# A nanobody against a NUDIX domain, one mutant at a time

## The starting design and how it sits

The target is a NUDIX domain-containing protein from Treponema. The binder is a nanobody, a single antibody domain that reaches its target through three loops (CDR1, CDR2 and CDR3) and, here, part of its framework. Residues are numbered sequentially along each chain.

Target sequence: MRKYKGAGIALFQKQDNDYTILLGKRTIKPNKGKWSIPGGGFEKTDNSLFETAIRELREETGINLSNSVNEKKAIICSFHYPCFEWKTFMFEVASDFHVPERFCYEFSEIKFISLKDIHQYKLAFGVRKEIKKFLIQLYVE

Starting binder sequence: QVQLQESGGGLVQAGGSLRLSCAASGNILDDNIMGWYRQAPGKEREFVAAIDSEGDTIYADSVKGRFTISRDNAKNTVYLQMNSLKPEDTAVYYCASLMTGYWGQGTQVTVSS

The predicted pose of the binder on its target:
Amino acid sequence: MRKYKGAGIALFQKQDNDYTILLGKRTIKPNKGKWSIPGGGFEKTDNSLFETAIRELREETGINLSNSVNEKKAIICSFHYPCFEWKTFMFEVASDFHVPERFCYEFSEIKFISLKDIHQYKLAFGVRKEIKKFLIQLYVE
Amino acid sequence: QVQLQESGGGLVQAGGSLRLSCAASGNILDDNIMGWYRQAPGKEREFVAAIDSEGDTIYADSVKGRFTISRDNAKNTVYLQMNSLKPEDTAVYYCASLMTGYWGQGTQVTVSS
Repeated sequence: MRKYKGAGIALFQKQDNDYTILLGKRTIKPNKGKWSIPGGGFEKTDNSLFETAIRELREETGINLSNSVNEKKAIICSFHYPCFEWKTFMFEVASDFHVPERFCYEFSEIKFISLKDIHQYKLAFGVRKEIKKFLIQLYVE
Repeated sequence: QVQLQESGGGLVQAGGSLRLSCAASGNILDDNIMGWYRQAPGKEREFVAAIDSEGDTIYADSVKGRFTISRDNAKNTVYLQMNSLKPEDTAVYYCASLMTGYWGQGTQVTVSS
């Protein structure tokens, strides 16, 4: 049986000494009604999981990062289970970064959510691990 | 304003042990991630260990099996137990509150060969 492979991008932004993370409230399964990072499954046209992550971010949010980020500088959060492989590539964006206005069937709402408020949201599996890993690496010089 | 104060550093021979403490003012441990970082002269600051409010821990590969991070919520204190110390563990050790960005002033640990 073929193993599922997928990838996503977590964007963090610093606002007034607080970090925020870009999440979307899902309208479809899995995780309907929960907040997740943008992402999706590997397709034959993708040459890597990073290309999957960039493509899915663009498709789901309208954000085009292909010339704005360096994969080698990403903080990577990996998830491995039987028949399942996933990588989340994590980046910080400038404080004036804006999400394009878009219509996306997979999310009813997409916004930057303050990490101080994150406990108020129903999070998809893996989001807490992603936040933890980002914060740990943030303070490495 | 939250303050973090490290203690317990010092000079120790290779193979020895030290226990560092990080006392926090205020109730900073709730819904927070507390961490230890270290920096040797002329080197970049590196991650050592972290513990979240639920007690889950993460360690740098270089210290796994030798160092243990723990917390005592009643005393508002985080600890780093350092065993089997090596000369490369020599550094200033900093306590940090990761969700808020507050840092202690650091405590020197020197491991002689």

Structures and binding verdicts alike were computed here; nothing was measured.

In the starting model, the nanobody sat on the target's last helix and the tail just after it. From CDR3, Leu98 packed on the target's Leu135, Ile136 and Tyr139, and its backbone hydrogen-bonded to Tyr139. Met99, beside it, reached Leu115 and Leu135. From CDR1, Ile33 lay on Lys132. From CDR2, Asp52 formed a salt bridge with Lys132, while Ala50 and Ile58 packed on Ile136. The binder's framework held the far end: Arg45 paired with Glu141, Tyr37 and Trp103 packed on Tyr139, and Phe47 packed on Ile136.

That was the first current lead.

## The third loop on the last helix

The first mutant carried one replacement in CDR3, p.Leu98Phe. Set against the current lead, it was predicted to be far worse, so the lead stayed. Leu98 had been lying across Leu135, Ile136 and Tyr139 of the target; with Phe98, the model found no dependable way to dock the two proteins. Phenylalanine is just as greasy but bulkier, so a plausible inference is that the space suited leucine's size.

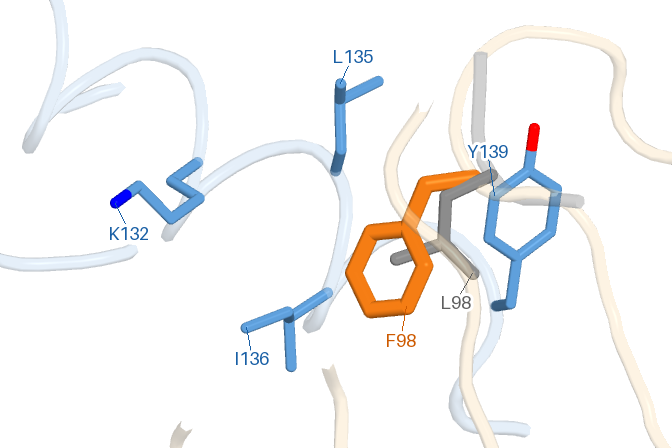
Close-up of p.Leu98Phe laid onto the earlier design's pose, with the old side chain gray, the new one orange, and the target's Lys132, Leu135, Ile136 and Tyr139 blue. The close-ups each come from a single predicted structure, whose polar contacts are dashed; the text counts only contacts that most of the models share.

The next mutant combined p.Ala50Met in CDR2 with p.Leu98Val and p.Gly101Asp in CDR3. The trio was expected to lower affinity for the target severely, and was dropped. Ala50 had packed on Ile136, and Gly101 had only grazed Tyr139. No trustworthy complex emerged to show what replaced those contacts. Valine is smaller than leucine and may have filled the space less well, but three changes came together and none can be singled out.

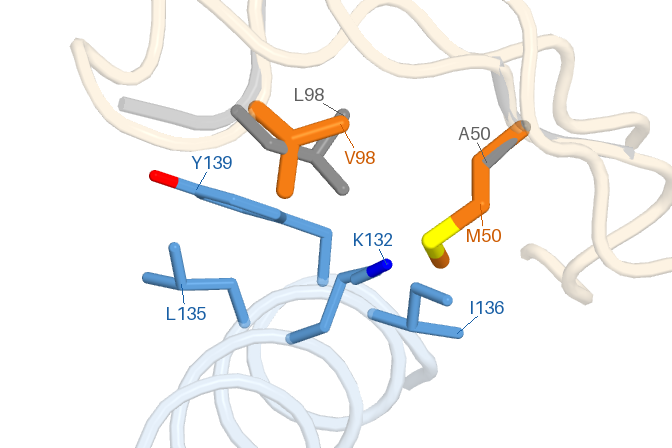
Close-up of p.Leu98Val and p.Ala50Met laid onto the earlier design's pose, with the target's Lys132, Leu135, Ile136 and Tyr139.

## Three loops around the helix

Let's talk about p.Asp52Lys in CDR2, made together with p.Ser97Gly in CDR3. The pair was predicted to hurt binding badly, and the current lead stood. Asp52 had formed a salt bridge with the target's Lys132, while Ser97 made only a glancing contact with Tyr139. The modelled complex lost its definition. Lysine facing lysine puts two positive charges together, which probably contributed, though Gly97 was never tested apart.

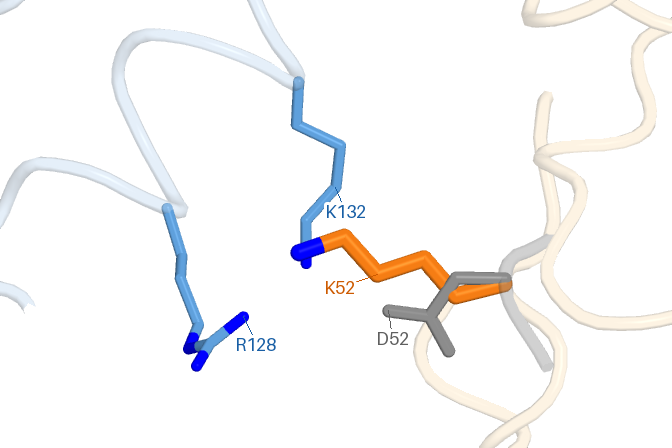
Close-up of p.Asp52Lys laid onto the earlier design's pose, with the target's Arg128 and Lys132.

Next came p.Asp31His in CDR1 with p.Thr100Gln in CDR3. Together they rendered the binder more potent at binding the target, by prediction, and this mutant became the current lead. Neither original side chain had held a steady contact. His31 now packed on the target's His119, Gln100 lightly touched Lys116 and Tyr139, and the backbone of Gly101 gained a hydrogen bond to Tyr139. The framework's Gln39 lost its hydrogen bond to Glu141. The ring-on-ring contact at His119 may have helped, but the two replacements were not separated.

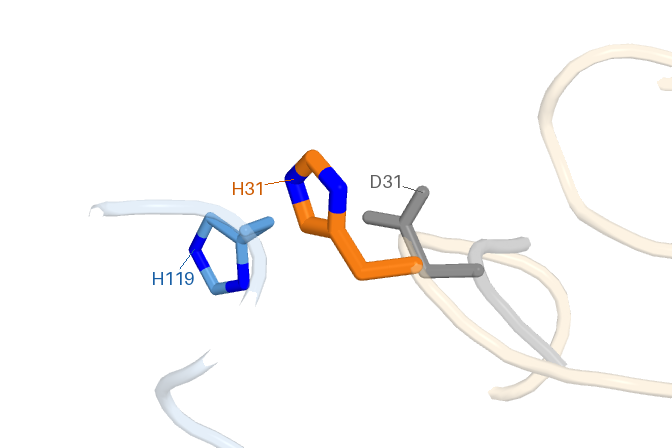
Close-up of p.Asp31His, with the target's His119.

The following mutant took that lead and added p.Ile33Val in CDR1 with p.Leu98Ile and p.Gly101His in CDR3. On this prediction, the three would make binding much weaker, so none was kept. Ile33 had packed on Lys132, Leu98 on the helix, and Gly101 had its backbone hydrogen bond to Tyr139. The model could no longer place the binder reliably. Histidine adds a sizeable side chain where glycine had none, a possible source of crowding, but the blame stays shared.

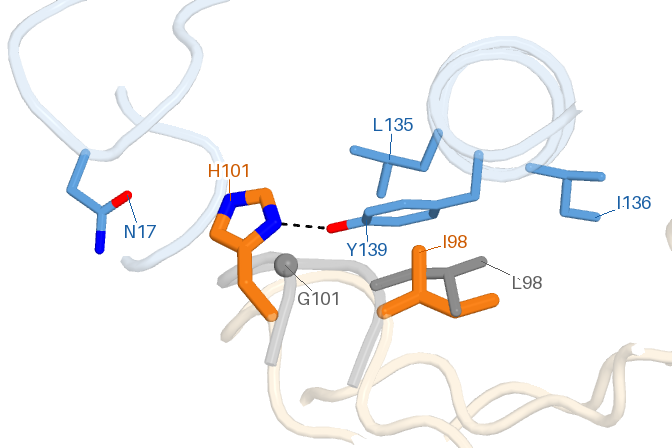
Close-up of p.Leu98Ile and p.Gly101His, with the target's Asn17, Leu135, Ile136 and Tyr139.

Then p.Asp52Tyr in CDR2 was paired with p.Leu98Ile in CDR3. Against the current lead, the double mutant was predicted to be far worse, and it was set aside. Asp52 had both packed on Lys132 and formed a salt bridge with it; Leu98 had kept its three helix contacts. No settled pose came back. Tyrosine carries no negative charge to offer Lys132, which may be part of the answer, but the pair cannot be untangled.

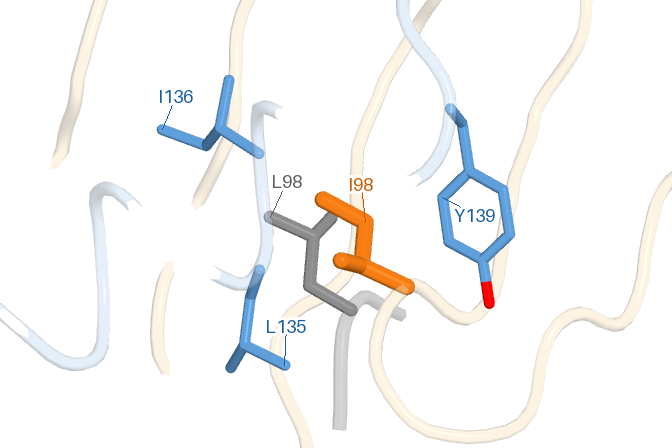
Close-up of p.Leu98Ile, with the target's Leu135, Ile136 and Tyr139.

Another mutant joined p.Asp52Gln and p.Asp56Asn in CDR2 to p.Gly101Ile in CDR3. It was expected to lower affinity for the target by a wide margin, leaving the current lead in place. Asp52 had held Lys132, Asp56 had brushed the same lysine, and Gly101 had bonded through its backbone to Tyr139. The docking became uncertain. Both CDR2 replacements swapped a negative charge for a neutral amide, likely a poorer match for a lysine, though Ile101 could equally be responsible.

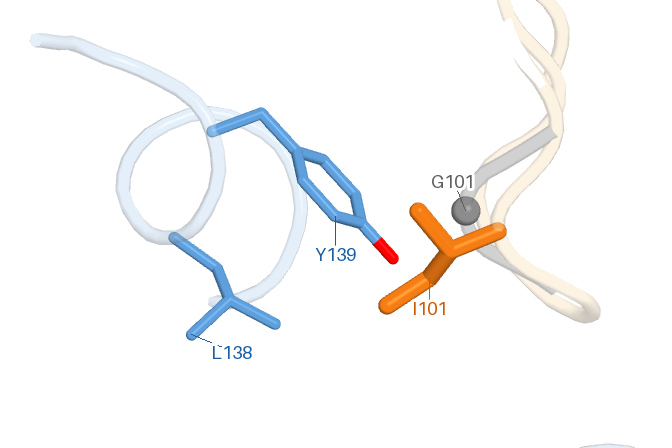
Close-up of p.Gly101Ile laid onto the earlier design's pose, with the target's Leu138 and Tyr139.

Let's talk about p.Ile28Ser and p.Ile33Leu in CDR1, made with p.Glu54Asp in CDR2. As a set, they were predicted to help binding, and the mutant became the current lead. Position 28 made no steady contact before or after. Glu54 had skimmed the target's Arg128, and Asp54 lost even that. The visible gain was at position 33, where leucine kept Lys132 and added Leu135. That extra greasy contact is a reasonable, unproven explanation. Asp52 kept its salt bridge but packed less closely on Lys132.

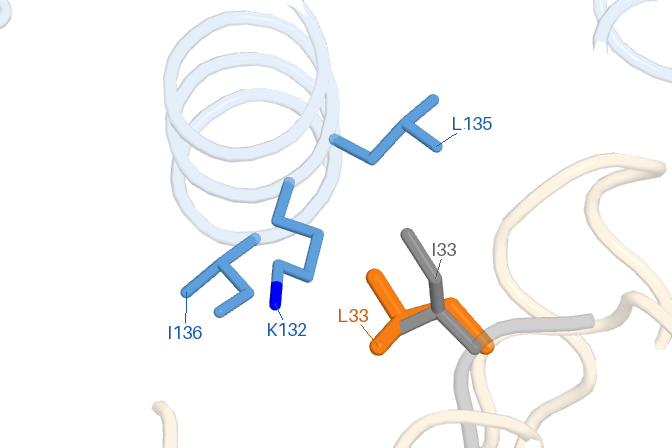
Close-up of p.Ile33Leu, with the target's Lys132, Leu135 and Ile136.

The next mutant changed p.His31Thr in CDR1 and p.Leu98Phe and p.Gly101Glu in CDR3. By prediction, this rendered the binder far less potent at binding the target, and the lead was unchanged. His31 had packed on His119, Leu98 on the helix, and Gly101 had bonded to Tyr139 through its backbone. No believable arrangement survived. Phe98 had already fared very badly alone, so its bulk is a fair suspect, but the other two replacements may have added to the loss.

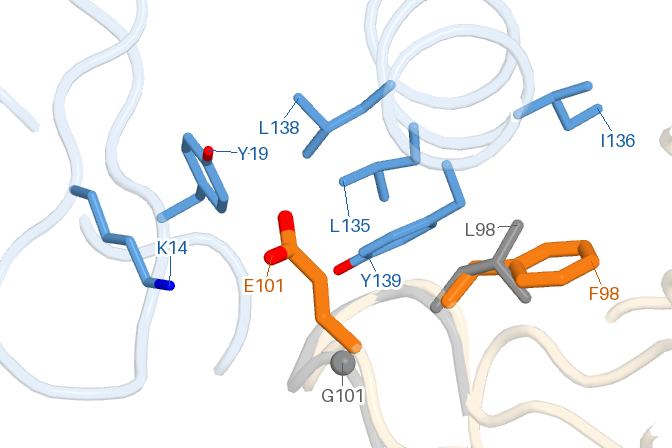
Close-up of p.Leu98Phe and p.Gly101Glu laid onto the earlier design's pose, with the target's Lys14, Tyr19, Leu135, Ile136, Leu138 and Tyr139.

## The tip of the third loop and its neighbors

A single replacement followed in CDR3, p.Met99Phe. On this prediction, it would make binding stronger, and the mutant became the current lead. Met99 had packed on the target's Leu115 and Leu135. Phe99 kept both, and the backbone at this position now shared a hydrogen bond with the backbone of Tyr19. A broad aromatic ring plausibly suits a site lined by two leucines.

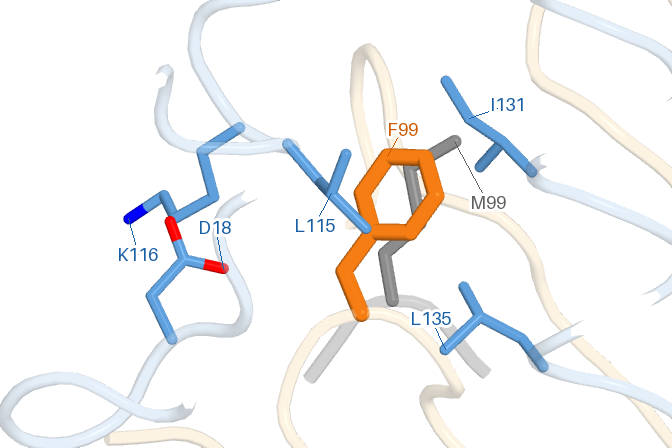
Close-up of p.Met99Phe, with the target's Asp18, Leu115, Lys116, Ile131 and Leu135.

Next, p.Asp52Asn in CDR2 was combined with p.Leu98Gly in CDR3. Compared with the current lead, the double mutant was predicted to be far worse and went no further. The starting contacts were Asp52's salt bridge with Lys132 and Leu98's packing on Leu135, Ile136 and Tyr139. The model gave no firm pose. Glycine has no side chain to cover those greasy residues, a likely cost, but the lost charge at position 52 came with it.

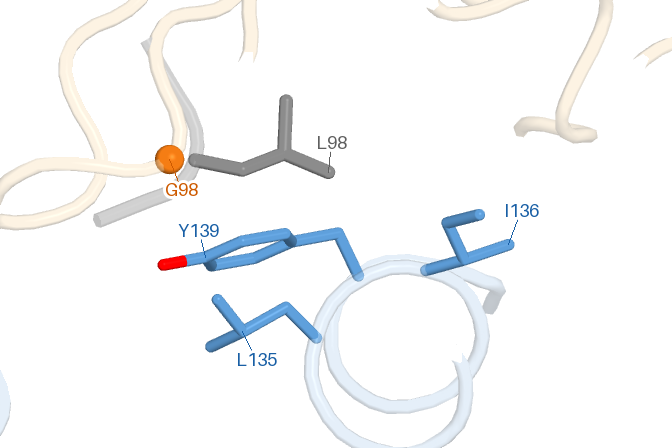
Close-up of p.Leu98Gly laid onto the earlier design's pose, with the target's Leu135, Ile136 and Tyr139.

Back in CDR1, p.His31Tyr was tried alone. It was expected to leave affinity for the target intact, and the current lead kept its histidine. Both side chains packed on the target's His119. Both are aromatic, which may be why one could stand in for the other.

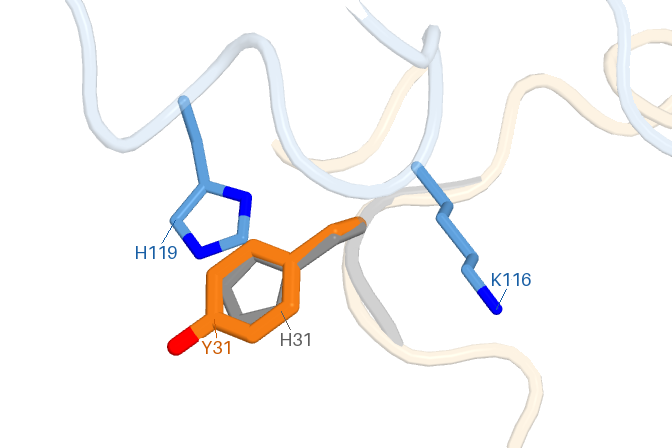
Close-up of p.His31Tyr, with the target's Lys116 and His119.

Let's talk about p.Phe99Gln, again a single replacement in CDR3. It was predicted to hurt binding, and was not kept. Gln99 still packed on Leu115 and Leu135, but the backbone hydrogen bond with Tyr19 was gone. A polar side chain against two leucines is probably a poorer match than a greasy ring.

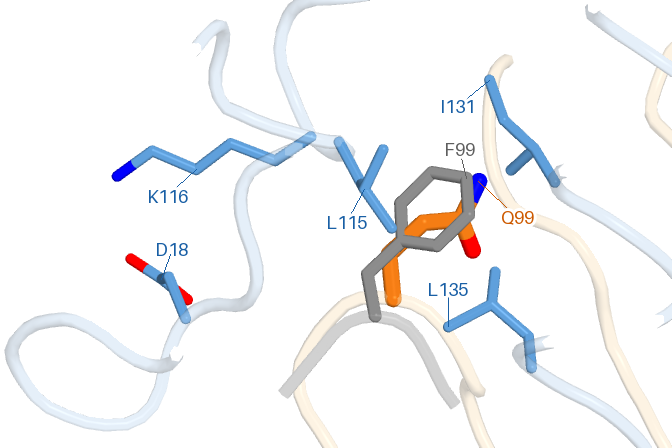
Close-up of p.Phe99Gln, with the target's Asp18, Leu115, Lys116, Ile131 and Leu135.

The next mutant brought together p.Asp52Tyr in CDR2 with p.Phe99Leu and p.Gly101Arg in CDR3. The combination was predicted to render the binder far less potent at binding the target, so the lead held. At stake were the salt bridge to Lys132, Phe99's packing and backbone bond to Tyr19, and Gly101's backbone bond to Tyr139. The pose was too uncertain to read. Losing the charge at position 52 may have mattered, but this mutant doesn't show which change did the damage.

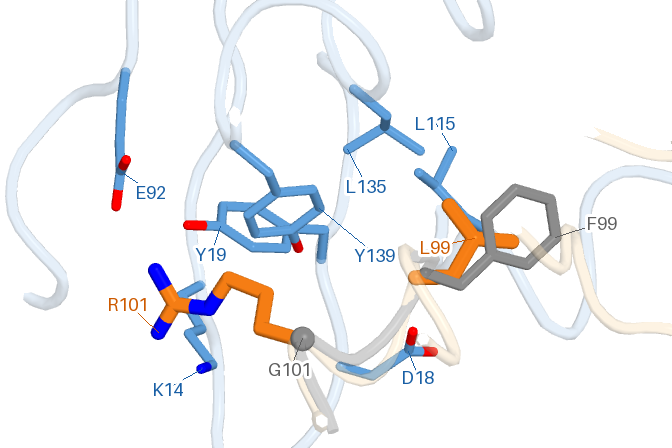
Close-up of p.Phe99Leu and p.Gly101Arg laid onto the earlier design's pose, with the target's Lys14, Asp18, Tyr19, Glu92, Leu115, Leu135 and Tyr139.

Finally, p.Leu98Tyr was tested alone in CDR3. On this prediction, it would make binding much weaker, and the lead was retained. Yet Tyr98 kept every contact listed for Leu98: Leu135, Ile136, Tyr139 and the backbone hydrogen bond. The contacts therefore don't explain the drop. Crowding by a bulkier ring, as suspected for Phe98, is possible.

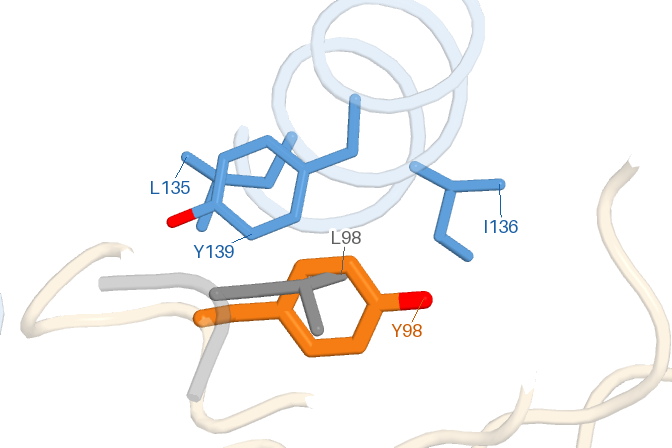
Close-up of p.Leu98Tyr, with the target's Leu135, Ile136 and Tyr139.

## The design that came through

The overall best was the mutant that introduced Phe99, which also carried Ser28, His31, Leu33, Asp54 and Gln100. It was predicted to bind far better than the starting design. In its final model, Gln100 also contacted the target's Lys14, Asn17 and Asp18, and Tyr102 packed on Asn17.

Final binder sequence: QVQLQESGGGLVQAGGSLRLSCAASGNSLDHNLMGWYRQAPGKEREFVAAIDSDGDTIYADSVKGRFTISRDNAKNTVYLQMNSLKPEDTAVYYCASLFQGYWGQGTQVTVSS

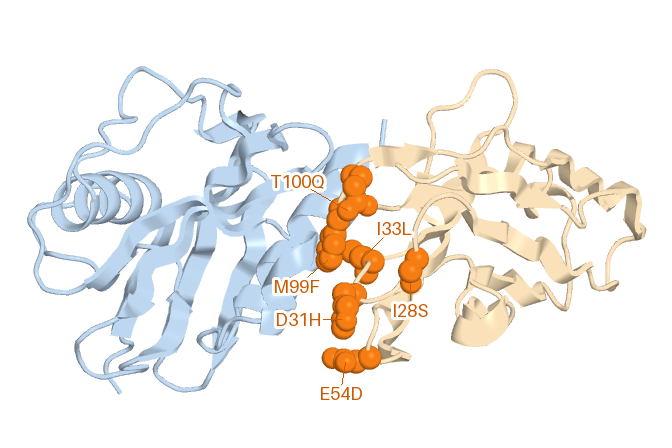
The whole final complex, with the target pale blue, the binder pale orange, and the side chains that differ from the start shown as orange spheres.

## What this target wants from a binder

The predictions favor a greasy center with charged partners around it. At position 98 they favor leucine: phenylalanine and tyrosine each fared far worse alone, while valine, isoleucine and glycine appeared only in failing combinations. At position 99 they favor a large aromatic, with phenylalanine ahead of both methionine and glutamine.

At position 52, a negative charge facing Lys132 looks worth keeping. Lysine, tyrosine, glutamine and asparagine all failed there, though always in company. Glycine at 101 deserves the same caution: every replacement sat in a failing group, and none was isolated.

Around the edge, an aromatic at position 31 suits His119, with histidine and tyrosine interchangeable. Leucine at 33 and glutamine at 100 came in with successful groups, so their own shares remain unknown. The framework contacts, especially Arg45 with Glu141, were never varied; keeping them is the cautious choice. Above all, the predictions advise against bulk at 98, polarity at 99, and giving up the charge at 52 without testing that change alone.